User: How does a small helical binder grip a site where aromatic rings sit among charged side chains and glycine backbone, when every polar group it buries must give up water? The target is the bacterial type III effector HopPmaJ.

Target sequence: MMTPEQFAERIGNDTSLDFEDTIAVIDAHFEYTPCAFRNGEQQNAAGENGGSCKILAFGQLMKLNEQQTLKCFGRFYQDVLATPEGSDHGNIRNFMRSGWSGVKFESEALKRI

Starting minibinder: MSREELIRELMRRFYEEVKEWAREGGLTLSQEERKRLLAALFIRAGAARTEAEALRIVNQYEV

Predicted structure:
């Protein structure tokens, strides 16, 4: 099983990694506490959009750049790229617009085990 | 197949069907409607036993 550091090193250029691989690494190595967070124009309540909450919190903790963080969403990021006029996966679309400057957590969503 | 693998596979299939429904000019679901239908799918497939449990799972993996 990959460590968070090994995953972070690979996510930018390893297309075999998908959303489920990201979530598995996070769940194996972090204690998750749902919390509210803002992502650009999208406000997320605690317990809402947990995949995005985990991935954005993980990206902050691991200091991933915006592209590496988007790749953590795996096929969902690819779906958004393929549907520029779509409205699904709002957190991915907002992060593409606002990046890290638009992300603010109200509390600590992930704590390293 | 583990429970986590089942959940992830059910999510993948559900998302594919929702895209197909929208593409065919049929149904466009709100986020809340999608979450409820996915939760019902988890219950029917045995990934969750109650609606409350199913919704927790849905929210845990939603992007």
């Amino acid at each position: 099983m990959m460590t968070p550091e090994q995953f972070a090193e690979r996510i930018g250029n390893d297309t075999s990694l998908d959303f489920e691989d990201t979530i598995a690494v996070i769940d194996a190595h972090f204690e998750y506490t749902p919390c509210a967070f803002r992502n650009g124009e999208q406000q997320n309540a605690a317990g809402e959009n947990g995949g995005s909450c985990k991935i954005l919190a993980f990206g902050q903790l691991m200091k991933l750049n915006e592209q590496q963080t988007l790749k953590c969403f795996g096929r969902f990021y690819q779906d958004v790229l393929a549907t520029p006029e779509g409205s699904d996966h709002g957190n991915i679309r907002n992060f593409m617009r606002s990046g890290w400057s638009g992300v603010k957590f109200e509390s600590e969503a992930l704590k390293r085990i | 197949m583990s429970r986590e693998e089942l959940i992830r596979e059910l999510m993948r299939r559900f998302y594919e069907e929702v895209k197909e429904w929208a593409r065919e000019g049929g149904l466009t679901l709100s986020q809340e409607e999608r979450k409820r239908l996915l939760a019902a799918l988890f219950i029917r497939a045995g990934a969750a036993r109650t609606e409350a449990e199913a919704l927790r799972i849905v929210n845990q993996y939603e992007v």

Reply: It has to cover nonpolar surface while giving polar groups new partners. All structures and binding effects here are computed, and none is measured. The starting design has no reliable predicted placement. Each candidate modifies the baseline, the best design so far.

User: What does Q60D do in the binder's third helix?

Reply: Q60 has no assignable contacts. Predicted affinity is essentially unchanged, so the baseline stays. D60 forms a backbone hydrogen bond with target G51, which does not use its carboxylate.

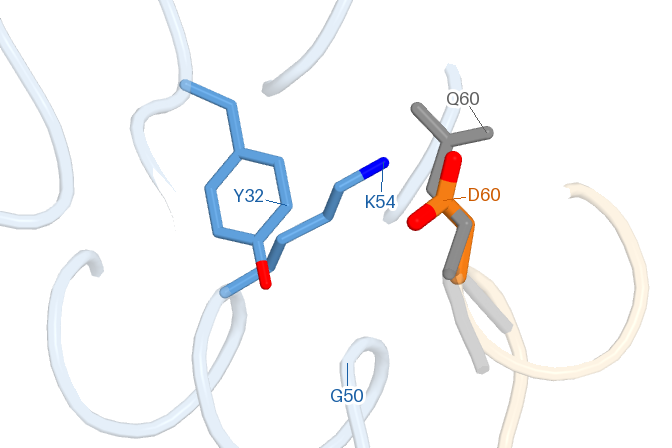
Q60D beside target Y32, G50 and K54, with the old side chain gray, the new one orange and target residues blue. Each close-up shows one of several predicted models, with close polar atoms joined by dashes; the text counts only contacts that most of the models share.

User: And R12Q, in the first helix?

Reply: R12 likewise has no known partner. Predicted affinity stays level, and R12 is retained. Removing this charge leaves the placement unresolved.

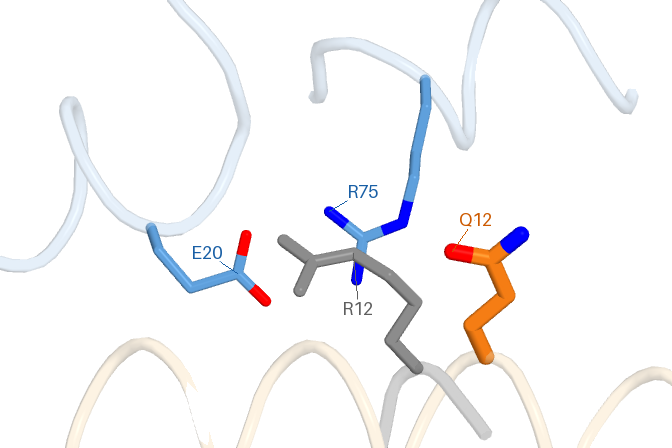
R12Q with target E20 and R75.

User: What about K19Y+E62M, in the first helix and the tail?

Reply: Neither old residue has defined contacts. Predicted affinity is higher, making this the baseline. Y19 hydrogen-bonds to target D88, and the M62 backbone bonds to that of target G50, G51 and S52. This candidate alone cannot divide the credit.

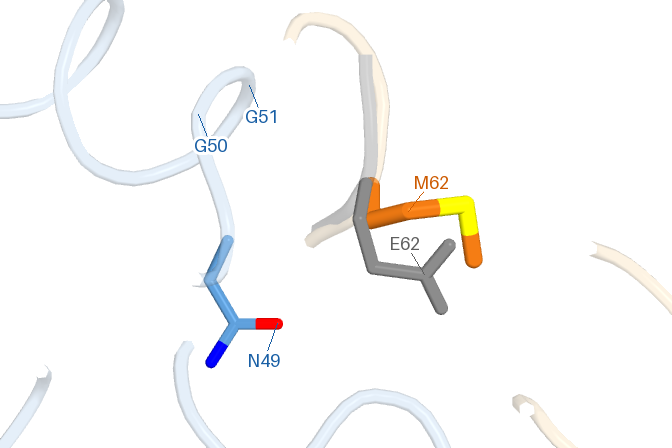
E62M with target N49, G50 and G51.

User: How does Y61S fare in the third helix?

Reply: Y61 rests against target F19 and I23. With serine, predicted affinity is lower, so tyrosine stays. No dependable placement emerges, perhaps because serine is too short to cover that nonpolar patch.

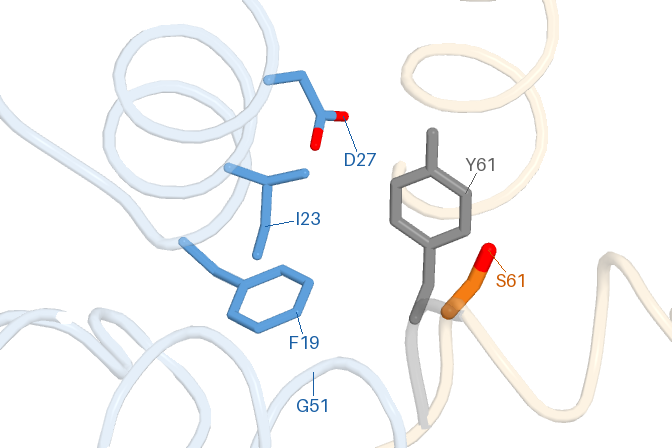
Y61S with target F19, I23, D27 and G51.

User: And Q31K, in the second helix?

Reply: Q31 hydrogen-bonds to target N49. The candidate has higher predicted affinity and becomes the baseline. K31 keeps that bond, while binder R12 approaches the similarly charged target R75. These contacts do not explain the gain.

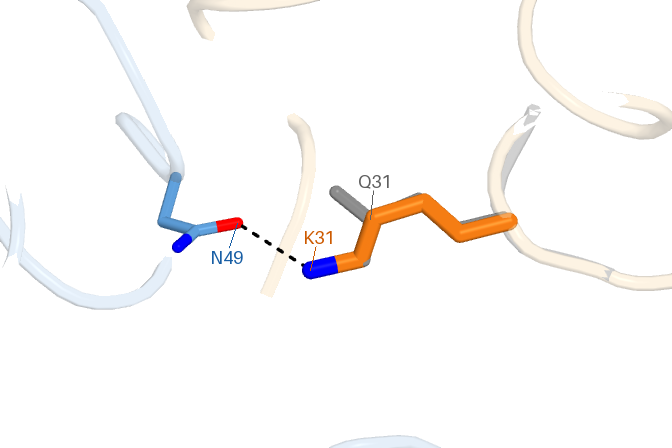
Q31K with target N49.

User: What happens with M11W+V63R?

Reply: M11, in the first helix, grazes target F19, E20 and R75. The terminal V63 nestles among target F19, G51, F73, F76 and H89, its backbone bonding to S52 and N91. Predicted affinity is much lower, and the pair is dropped. The placement becomes uncertain. Charge in an aromatic pocket or tryptophan's bulk could be responsible.

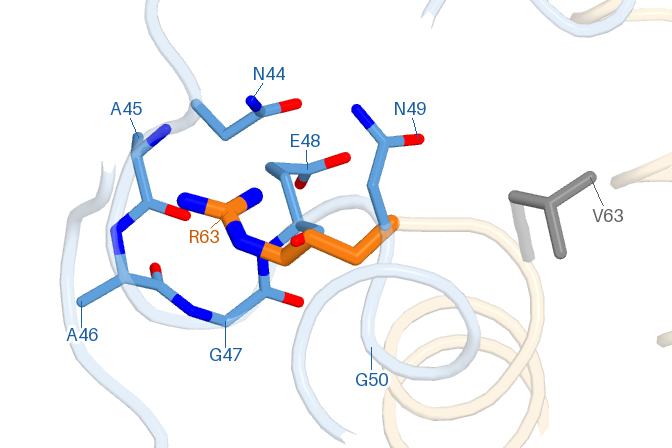
V63R overlaid on the earlier pose, with target N44 through G50.

User: What if M62E restores the tail's glutamate?

Reply: M62 makes backbone bonds to target G50, G51 and S52. Predicted affinity is lower, so methionine stays. Those bonds survive and binder M11 now meets target F19, but binder Y19 loses target D88, and binder R23 loses its salt bridge to target D79. The side chain may influence how the whole binder sits.

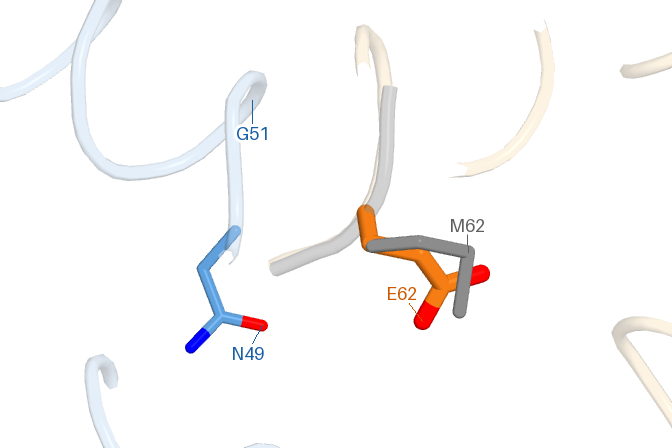
M62E with target N49 and G51.

User: What does Y15L do in the first helix?

Reply: Y15 lies against target F76. Leucine gives far lower predicted affinity and is discarded. The binder has no clear placement, suggesting that hydrophobicity alone cannot replace the contact between rings.

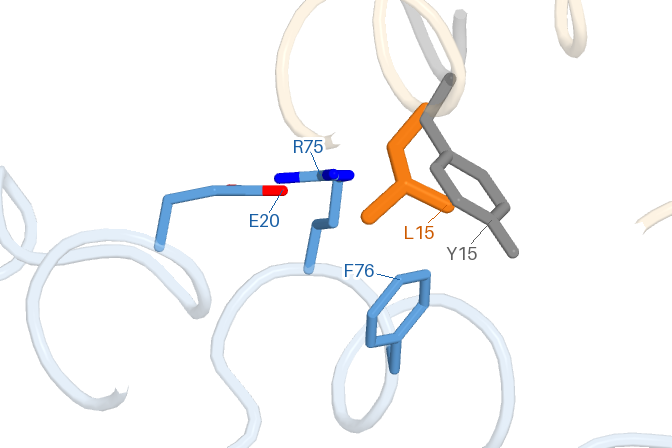
Y15L overlaid on the earlier pose, with target E20, R75 and F76.

User: And M11Y+M62R?

Reply: M11 brushes target F19, E20 and R75, while M62 bonds to the backbone of target G50 through S52. Predicted affinity is much lower, so neither substitution is kept. No trustworthy pose remains. Both candidates with a ring at position 11 fare poorly, hinting at crowding, but neither isolates it.

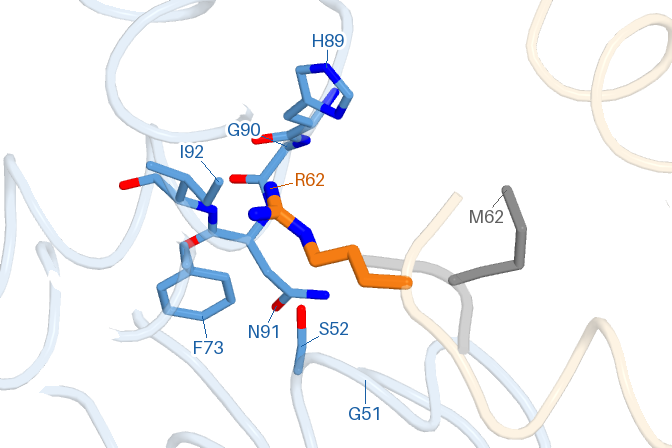
M62R overlaid on the earlier pose, with target residues including G51, S52, F73 and H89.

User: How about Y15V?

Reply: This also replaces the ring touching target F76. Predicted affinity is far lower, and Y15 stays. Valine finds no lasting partner. Binder N59 gains hydrogen bonds to target G47 and N49, and binder Q60 to target K54, but binder R8 leaves target I23, A24 and D27. Like leucine, valine probably lacks the necessary reach and flat face.

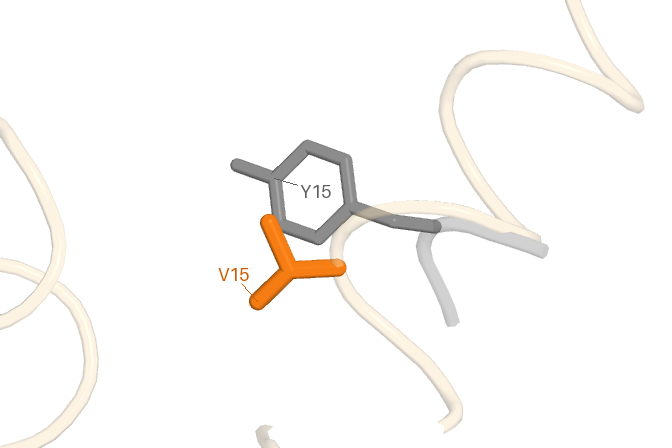
Y15V, with the old binder overlaid on the new pose.

User: What does the reversal Y19K do?

Reply: Y19 hydrogen-bonds to target D88. Lysine brings lower predicted affinity, so the baseline holds. K19 makes no persistent contact, and binder N59, Q60 and R8 change as in the previous candidate. Although lysine could pair with an aspartate, the rigid tyrosine may position its donor better.

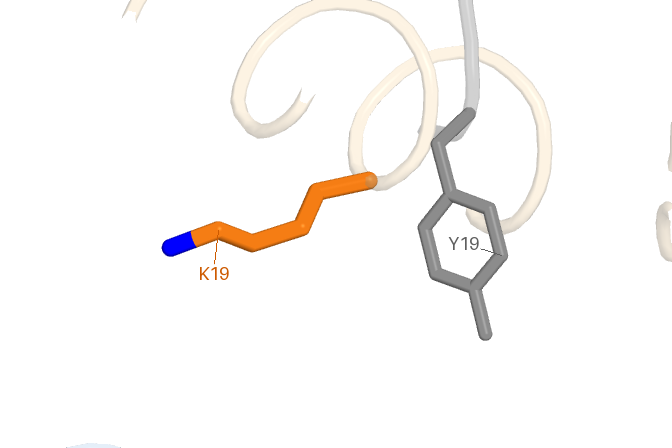
Y19K, with the old binder overlaid on the new pose.

User: And R23Q+R34M, across the first two helices?

Reply: R23 forms a salt bridge with target D79, and R34 skims target D88 and H89. Predicted affinity is much lower, and both arginines stay. The candidate cannot be placed reliably. Losing two positive charges beside acidic residues is a plausible cause, though their shares are unknown.

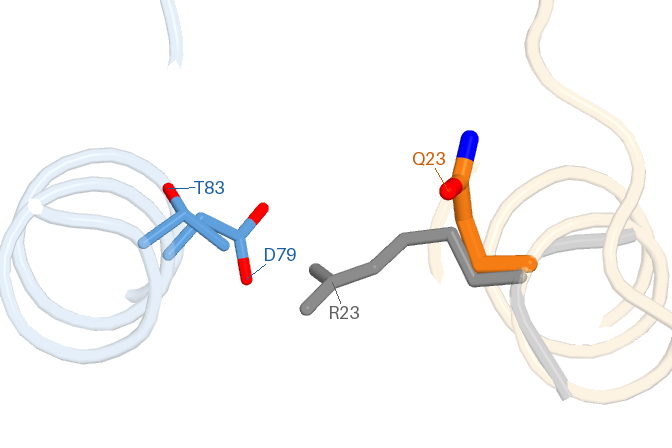
R23Q overlaid on the earlier pose, with target D79 and T83.

User: What about R34E alone?

Reply: R34 has only glancing contact with target D88 and H89. Predicted affinity is far lower, so the substitution is rejected. No convincing pose emerges, possibly because glutamate repels D88. Charge can matter even where contact is light.

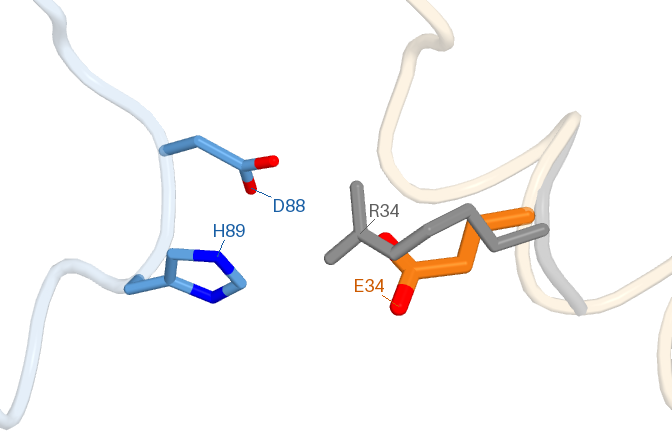
R34E overlaid on the earlier pose, with target D88 and H89.

User: How does Y61R fare?

Reply: In this baseline, Y61 leans on target I23. Predicted affinity is much higher, and the substitution is carried forward. R61 lies against target F19, while binder Q60 meets target Y32 and hydrogen-bonds to K54. Binder R8 trades target I23, A24 and D27 for a salt bridge with D21. Unlike serine, arginine can probably cover nonpolar surface with its long stem while offering charge to an acidic neighbourhood.

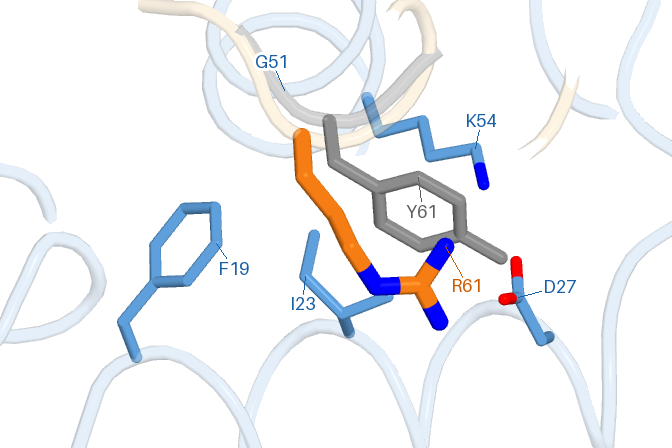
Y61R with target F19, I23, D27, G51 and K54.

User: And E4K, early in the first helix?

Reply: E4 has no consistent target partner. Lysine gives higher predicted affinity and joins the baseline. K4 only grazes target A24, but binder M11 settles against target F76, and binder E16 and E20 form salt bridges with target R75. The benefit may be indirect, through better charge balance near an acidic surface.

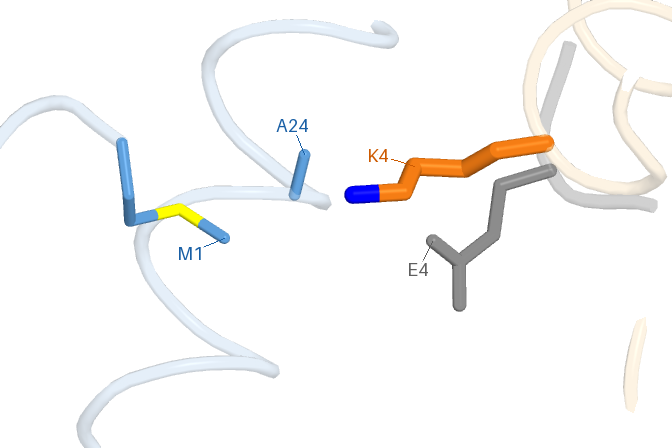
E4K with target M1 and A24.

User: What does V63L do?

Reply: V63 occupies the pocket of target F19, G51, F73, F76 and H89, with backbone bonds to S52 and N91. Predicted affinity is much lower, so valine stays. Leucine keeps all those contacts, yet the salt bridges from binder E16 and E20 to target R75, and binder R23 to target D79, disappear. Its extra carbon may shift the binder enough to separate distant pairs.

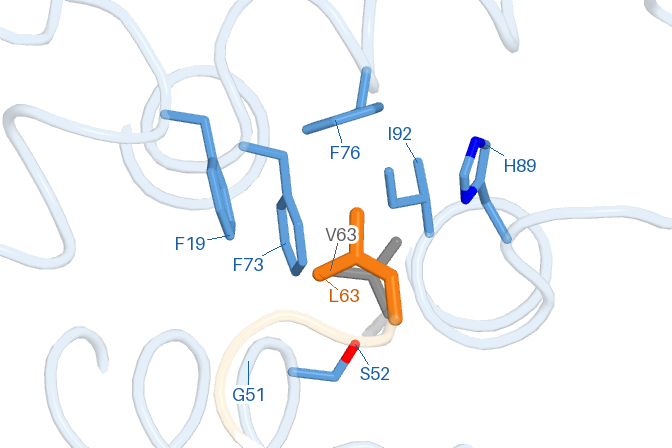
V63L with target residues including F19, F73, F76 and H89.

User: Which design is best overall?

Reply: The one carrying E4K+K19Y+Q31K+Y61R+E62M, with a confidently modelled interface and far higher predicted affinity than the start.

Its sequence: MSRKELIRELMRRFYEEVYEWAREGGLTLSKEERKRLLAALFIRAGAARTEAEALRIVNQRMV

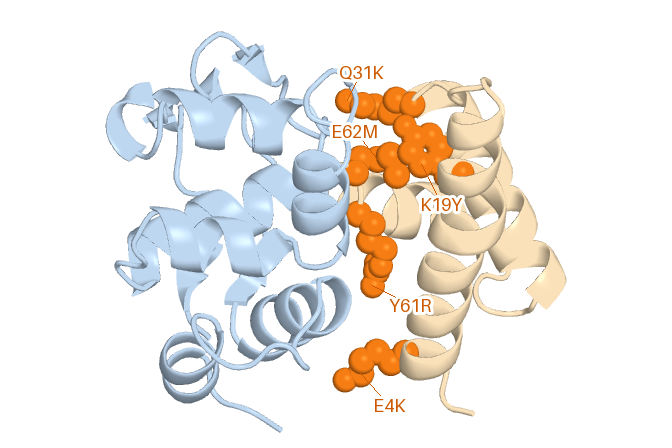
The final complex, target pale blue and binder pale orange, with side chains that differ from the start as orange spheres.

User: What does this target want from a binder?

Reply: The predictions favor a closely fitted tail. Binder V63 fills the aromatic pocket, and the backbone of residues 59 to 62 bonds to target G50 through S52, with methionine preferred over glutamate at 62. Position 61 suits a long, positive side chain: in the best design, R61 covers target F19 and forms a salt bridge with target E20.

Along the first helix, they favor tyrosine at 15 against target F76 and at 19 bonding to target D88. Complementary charges surround these, with binder R8 facing target D21, binder E16 and E20 facing target R75, and binder R23 facing target D79 and D88. Lysine is preferred at binder positions 4 and 31, for less clear reasons.

They argue against enlarging binder V63, shrinking position 61 to serine, replacing the ring at 15 with an aliphatic side chain, or making position 34 acidic. Aromatic residues at 11 and loss of the charge at 23 also look unfavorable, though that evidence comes only from paired substitutions.